Interviewer: The target is a DUF4232 domain-containing protein from Mycobacterium: MGHRGVTLIFTLAGGAEPCTIAGYAGVDSGAGGPLVHARPTPRGYLGGLPAGVNVAPAVILSISTQGQAIVEGIAVDGEGKPCPTYTDLLVNPPGTTNVVTVSATIEACELQVHPVTAV

The starting nanobody, numbered sequentially, is: QVQLQESGGGLVQAGGSLTLSCAVSGLTISDYTMGWFRQAPGKEREFVAAILRNSDYTYYTDSVKGRFTISRDNAKNTVFLQMNSLKPEDTAVYYCAAGNPFVVIIIESPEPYTYWGQGTQVTVSS

Designer: Every structure and outcome here is computed, and none rests on measured binding.

Interviewer: The binder's Tyr59 packs against the target's Thr7 and Gln68, hydrogen-bonding to the latter. Its Ile107 pairs backbones with Thr7 and touches the target's Ile9. Rate Tyr59Asp with Ile107Val: helps, hurts, or neutral?

Designer: It hurts badly in the prediction, leaving no reliable pose. Both side chains shrink, and aspartate probably cannot cover the surface the ring does.

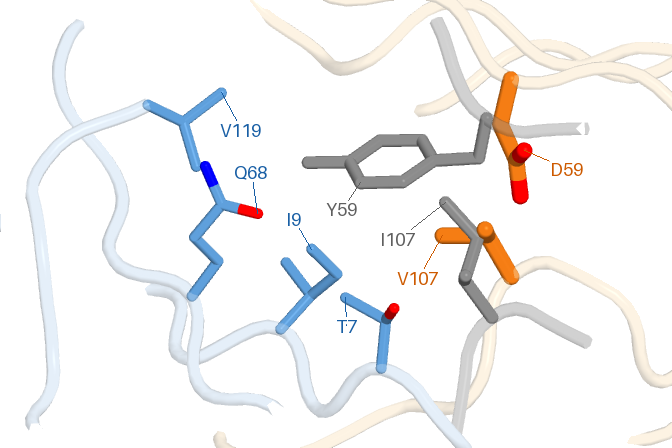
Tyr59Asp and Ile107Val near the target's Thr7, Ile9 and Gln68, with old side chains gray, new ones orange and target residues blue. In every panel, a dashed line is a polar contact in that particular model; the text follows the consensus of the predictions, so the two can differ.

Interviewer: Is the variant with Asn54Asp and Tyr59Gly predicted to bind weaker than the incumbent, or stronger? Asn54 only grazes the target's Ile63 and Ser64.

Designer: It is predicted to be much weaker, with no dependable placement. Glycine removes the side chain that meets the target's Gln68, so I suspect position 59.

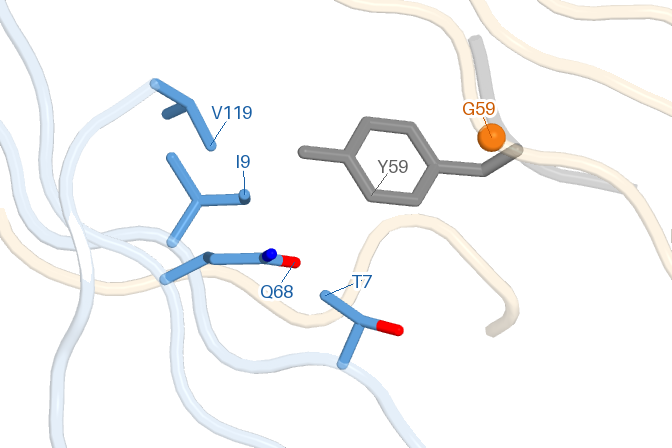
Tyr59Gly beside the target's Thr7, Ile9 and Gln68.

Interviewer: Arg53 brushes the target's Thr11 and Gln66. True or false: Arg53Tyr with Tyr59Asn would cost predicted binding.

Designer: True, predicted binding falls sharply and the pose is uncertain. Asparagine can hydrogen-bond but lacks tyrosine's reach and flat face. Losing Tyr59 is the common thread so far, though always with another change.

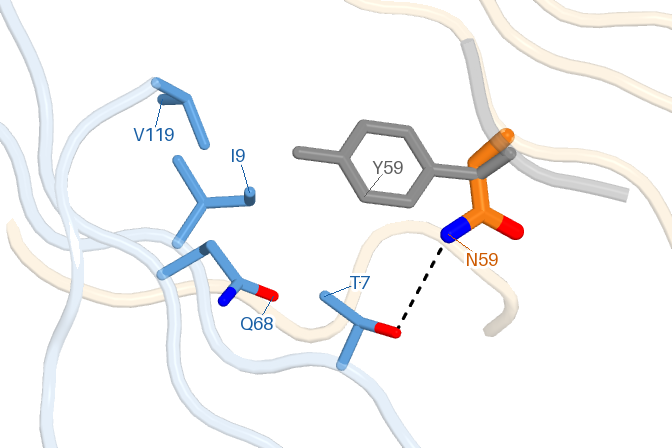
Tyr59Asn beside the target's Thr7, Ile9 and Gln68.

Interviewer: Tyr57 rests on the target's Val119, while Ile105 packs and pairs backbones with the target's Ile9. After Tyr57Lys and Ile105Leu, is the binder expected to attach better?

Designer: No, far less well in the model. Both positions keep their partners, so the contacts don't explain it. Leucine may suit strand pairing less than beta-branched isoleucine, or lysine may cover valine poorly.

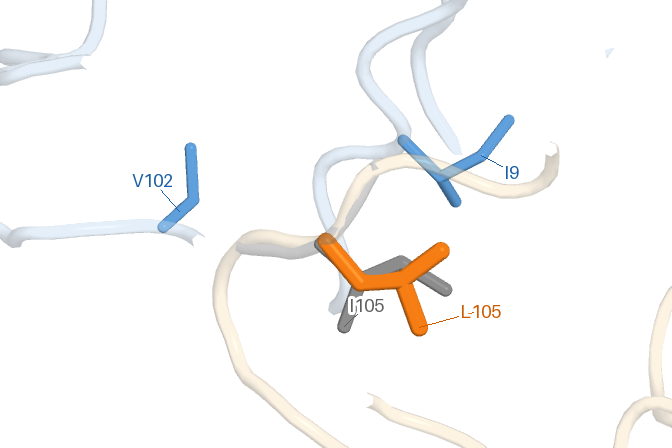
Ile105Leu with the target's Ile9 and Val102.

Interviewer: Rate Tyr57Asp with Ile105Arg, at those same contacts.

Designer: Predicted to hurt greatly, with no trustworthy pose. Both put charge against hydrophobic side chains, which probably costs hydration with little in return.

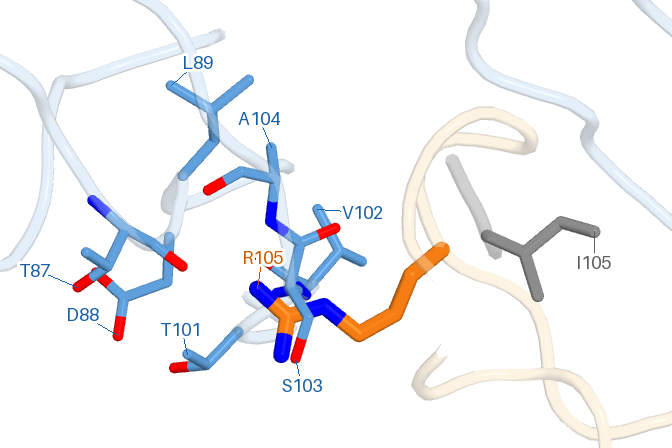
Ile105Arg laid onto the earlier design's pose, with the target's Thr101, Val102 and Ser103.

Interviewer: Is predicted binding weaker or stronger with Tyr57Asp and Ile107Thr? The old residues cover the target's Val119, Thr7 and Ile9.

Designer: Far weaker in the model, and the binder cannot be placed confidently. Threonine keeps the branching but adds polarity, while aspartate may again be the problem.

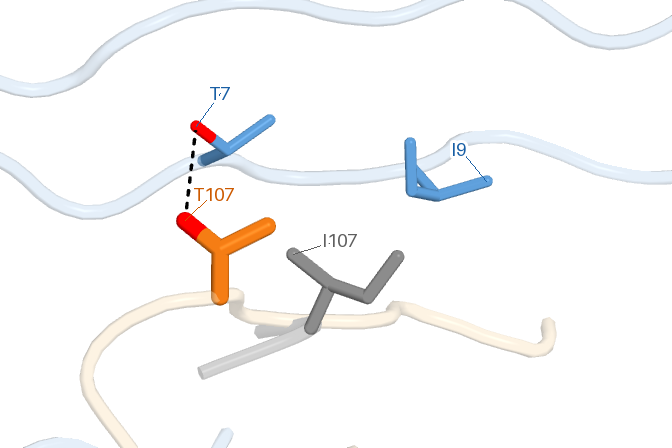
Ile107Thr beside the target's Thr7 and Ile9.

Interviewer: Ile106 sits among the target's Val6, Leu8, Val102 and Ala104. Glu108 touches the target's Val6 and hydrogen-bonds to Thr7. True or false: Ile106Phe with Glu108Gln costs modelled binding.

Designer: True, the computed loss is large, and no clear pose emerges. Glutamine is close to glutamate in shape, so crowding by the ring seems likelier.

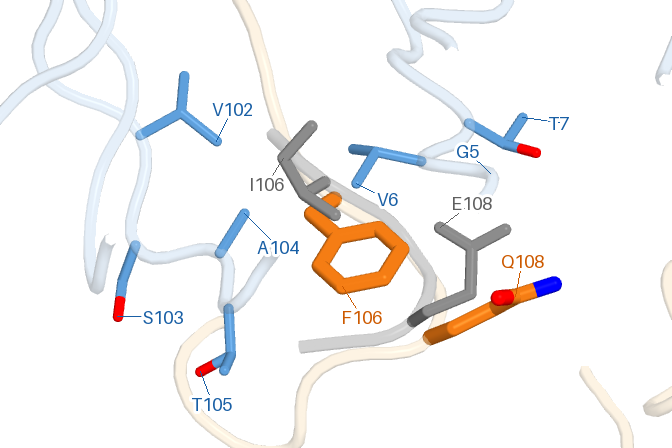
Ile106Phe and Glu108Gln with the target's Val6, Thr7, Val102 and Ala104.

Interviewer: Now Asn54Arg, at that glancing contact with the target's Ile63, joins Ile106Val, Ile107Val and Glu108Gln along the target's Val6 to Ile9. Is this variant expected to attach better?

Designer: Yes, it is predicted to, and this becomes the incumbent. Arg54 reaches the target's Ile63, and Arg53 gains a backbone hydrogen bond with the target's Gln66. Val106 loses the target's Leu8 and Val107 loses Ile9, but the backbone pairing and position 108's hydrogen bonds survive. No change earns the credit alone. Still, Val107 and Gln108 are tolerated here, which points to Asp59 and Phe106 in the earlier losses.

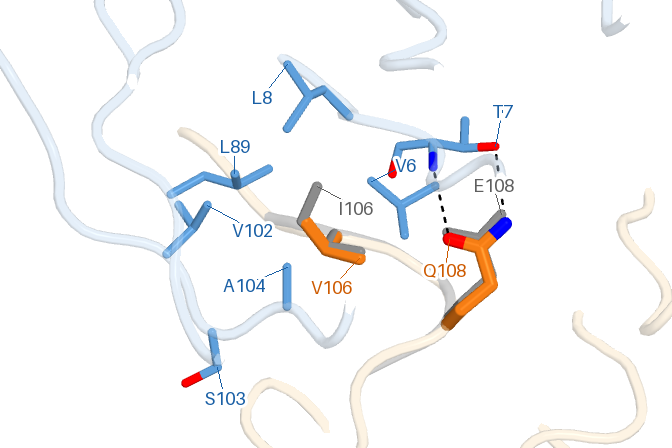
Ile106Val and Glu108Gln with the target's Val6, Thr7, Leu8 and Val102.

Interviewer: Phe102 skims the target's Thr11, and Ser109 packs on the target's Ser103 and hydrogen-bonds to its backbone. Rate Phe102Thr with Ser109Gly.

Designer: It hurts severely in the model, and the pose becomes unreliable. Glycine has no hydroxyl and may loosen the loop, though the lost ring could also matter.

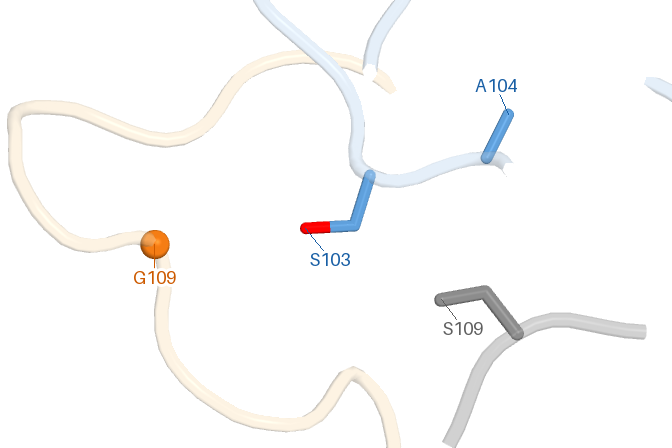
Ser109Gly laid onto the earlier design's pose, near the target's Ser103 and Ala104.

Interviewer: Arg53 now packs and hydrogen-bonds with the target's Gln66, and Val107 lies against the target's Thr7. Is Arg53Thr with Val107Ala predicted to be weaker or stronger?

Designer: Much weaker, I expect, with no settled pose. Threonine lacks arginine's reach, and alanine offers less packing and favors strands less than valine.

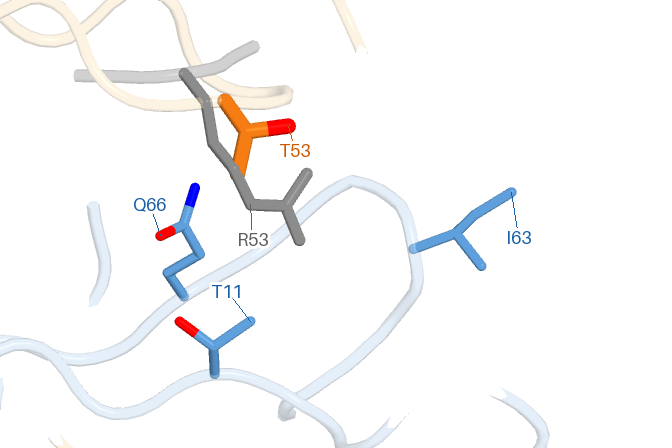
Arg53Thr with the target's Thr11, Ile63 and Gln66.

Interviewer: Pro101 hardly meets the target's Thr11. Val103 pairs backbones with that threonine and touches the target's Ala13. True or false: Pro101Leu with Val103Gly costs computed binding.

Designer: False; it gains predicted binding and becomes the incumbent. Leu101 stays peripheral, and Gly103 keeps the backbone bond. Phe102 takes over the contact with the target's Ala13, and Val104 reaches the target's Val100. Removing the proline, the valine or both may let the loop settle closer.

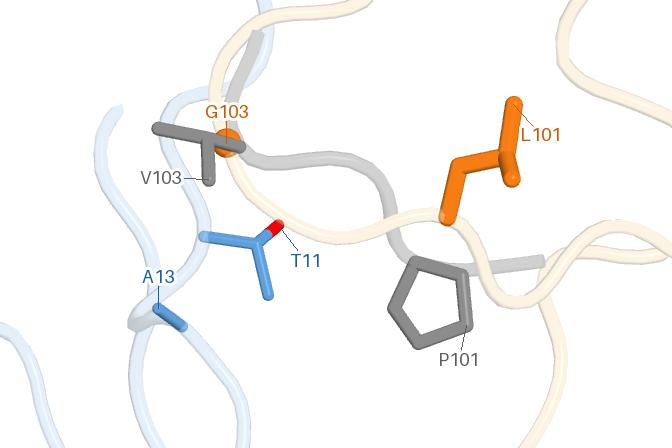
Val103Gly and Pro101Leu near the target's Thr11 and Ala13.

Interviewer: Here Arg53 touches the target's Gln66 and hydrogen-bonds to the backbone of its Ile63, while Phe102 covers the target's Ala13 and Gly14. Do Arg53Lys and Phe102Asn improve predicted attachment?

Designer: No, it is modelled about as before, so the incumbent stays. Both new residues make only faint contact, while Tyr59 picks up the target's Ile9. The old contacts seem dispensable or compensated, and lysine preserves a long, positive side chain.

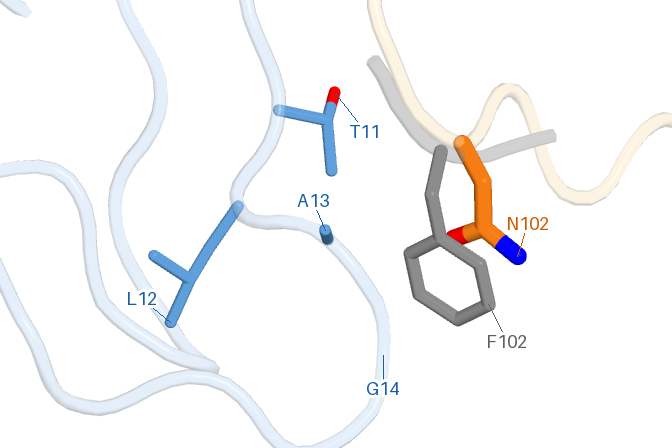
Phe102Asn with the target's Thr11, Leu12, Ala13 and Gly14.

Interviewer: Rate Tyr57Asn, Phe102Tyr, Val104Ala and Ile105Lys together. Val104 nestles among the target's Phe10, Val91, Val100 and Val102; the others meet its Val119, Ala13 and Ile9.

Designer: They hurt heavily in the prediction, giving no credible pose. Alanine probably underfills the hydrophobic patch, and lysine brings charge beside the target's Ile9, but the causes can't be separated.

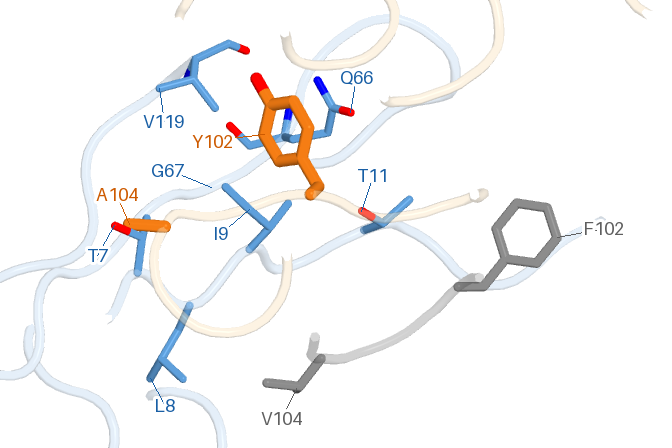
Phe102Tyr and Val104Ala laid onto the earlier design's pose, with the target's Leu8, Ile9 and Thr11.

Interviewer: Arg54 now touches the target's Ser64. Tyr57, Gly103 and Ser109 meet its Val119, Thr11 and Ser103. Is modelled binding weaker or stronger with Arg54Gly, Tyr57Arg, Gly103Phe and Ser109Thr?

Designer: Far weaker, by the prediction, and the binder's placement is uncertain. A ring at 103 may crowd the backbone pairing, though any of these changes could contribute.

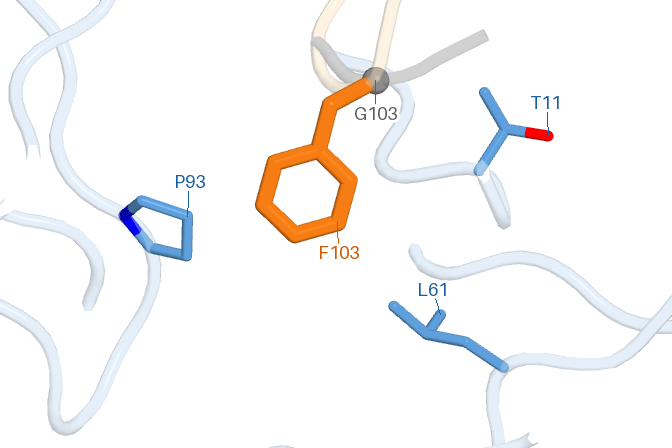
Gly103Phe with the target's Thr11, Leu61 and Pro93.

Interviewer: True or false: Arg53Val with Gly103Leu is expected to cost binding. The old residues hydrogen-bond to the target's Ile63 and Thr11 backbones.

Designer: True, much predicted binding is lost. Val53 makes no lasting contact. Leu103 keeps the backbone bond and Leu101 settles on the target's Thr11, but Leu52 loses the target's Ile9 and Gln66, and Phe102 leaves its Ala13. Bulk at 103 may shift the loop, or shortening 53 may unseat its neighbor.

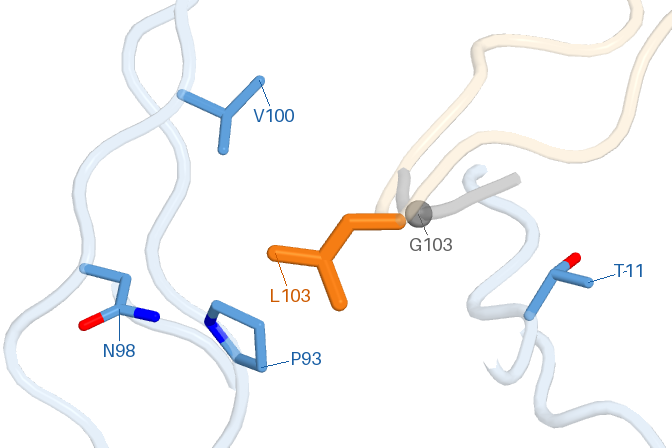
Gly103Leu with the target's Thr11, Pro93 and Val100.

Interviewer: Val104 occupies the patch around the target's Phe10, and Pro112 has no stable contact. After Val104Ile and Pro112Ser, is the binder predicted to attach better?

Designer: Yes, by the prediction, making this the incumbent. Ile104 keeps valine's partners and adds the target's Leu8, and Gly103 gains further hydrogen bonding with its Thr11. Leu52, Ile105 and Ser109 each lose some packing. The extra carbon plausibly fills the patch better, though Ser112, still out of contact, could affect loop shape.

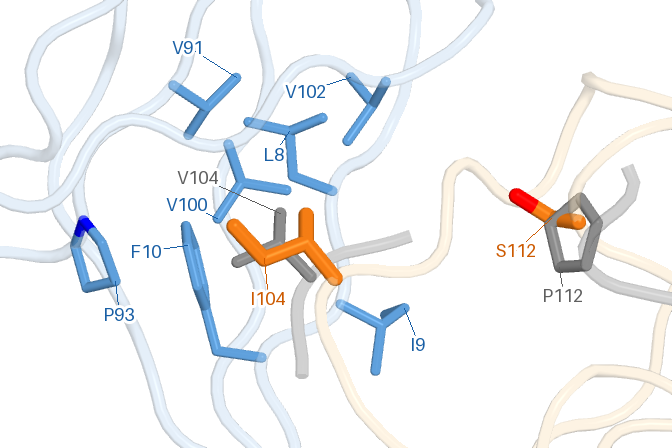
Val104Ile and Pro112Ser, with the target's Leu8, Phe10, Val91 and Val100.

Interviewer: Rate Tyr57Ile, Leu101Pro, Ile104Tyr and Ser109Asn. The old residues respectively touch the target's Val119, graze its Thr11, fill that patch and hydrogen-bond to its Ser103.

Designer: The predicted harm is large, although most contacts persist and Glu111 gains a hydrogen bond to the target's Ser103. Tyr104 trades the target's Leu8 for Pro93, perhaps fitting the patch poorly, and proline may stiffen the loop again. The contacts alone don't settle it.

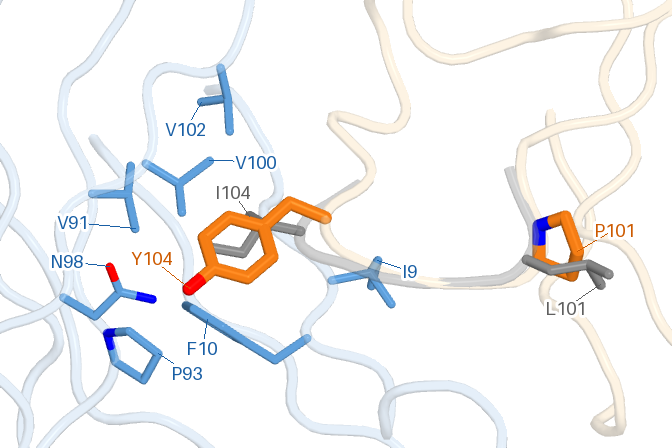
Ile104Tyr and Leu101Pro, with the target's Phe10, Val91, Pro93 and Val100.

Interviewer: Which design is best overall?

Designer: The incumbent, carrying Asn54Arg, Pro101Leu, Val103Gly, Val104Ile, Ile106Val, Ile107Val, Glu108Gln and Pro112Ser. It has a confident modelled interface and is predicted to bind far better than the start.

Its sequence is: QVQLQESGGGLVQAGGSLTLSCAVSGLTISDYTMGWFRQAPGKEREFVAAILRRSDYTYYTDSVKGRFTISRDNAKNTVFLQMNSLKPEDTAVYYCAAGNLFGIIVVQSPESYTYWGQGTQVTVSS

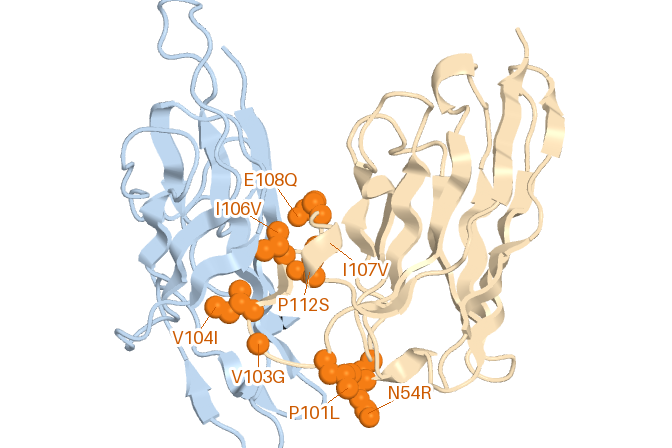
The final complex, with the target pale blue, the binder pale orange and side chains that differ from the start as orange spheres.

Interviewer: What does this target want from a binder?

Designer: The predictions favor a CDR3 loop that lies alongside the target's strand, with binder positions 103, 105 and 107 pairing backbones with Thr11, Ile9 and Thr7. They favor glycine at 103, then branched hydrophobic residues: isoleucine at 104 against the target's Phe10 patch, isoleucine at 105, and valine at 106 and 107. Gln108 and Ser109 add hydrogen bonds to the target's Thr7 and Ser103.

In CDR2, they favor Leu52 and Tyr57 against the target's Val119, Tyr59 against its Gln68, and long, positive side chains at 53 and 54. Since changes always come in groups, each preference is an inference. On that basis, avoid replacing either tyrosine or Ser109, adding charge at 105, shrinking 104 or 107 to alanine, or putting rings at 103, 104 or 106.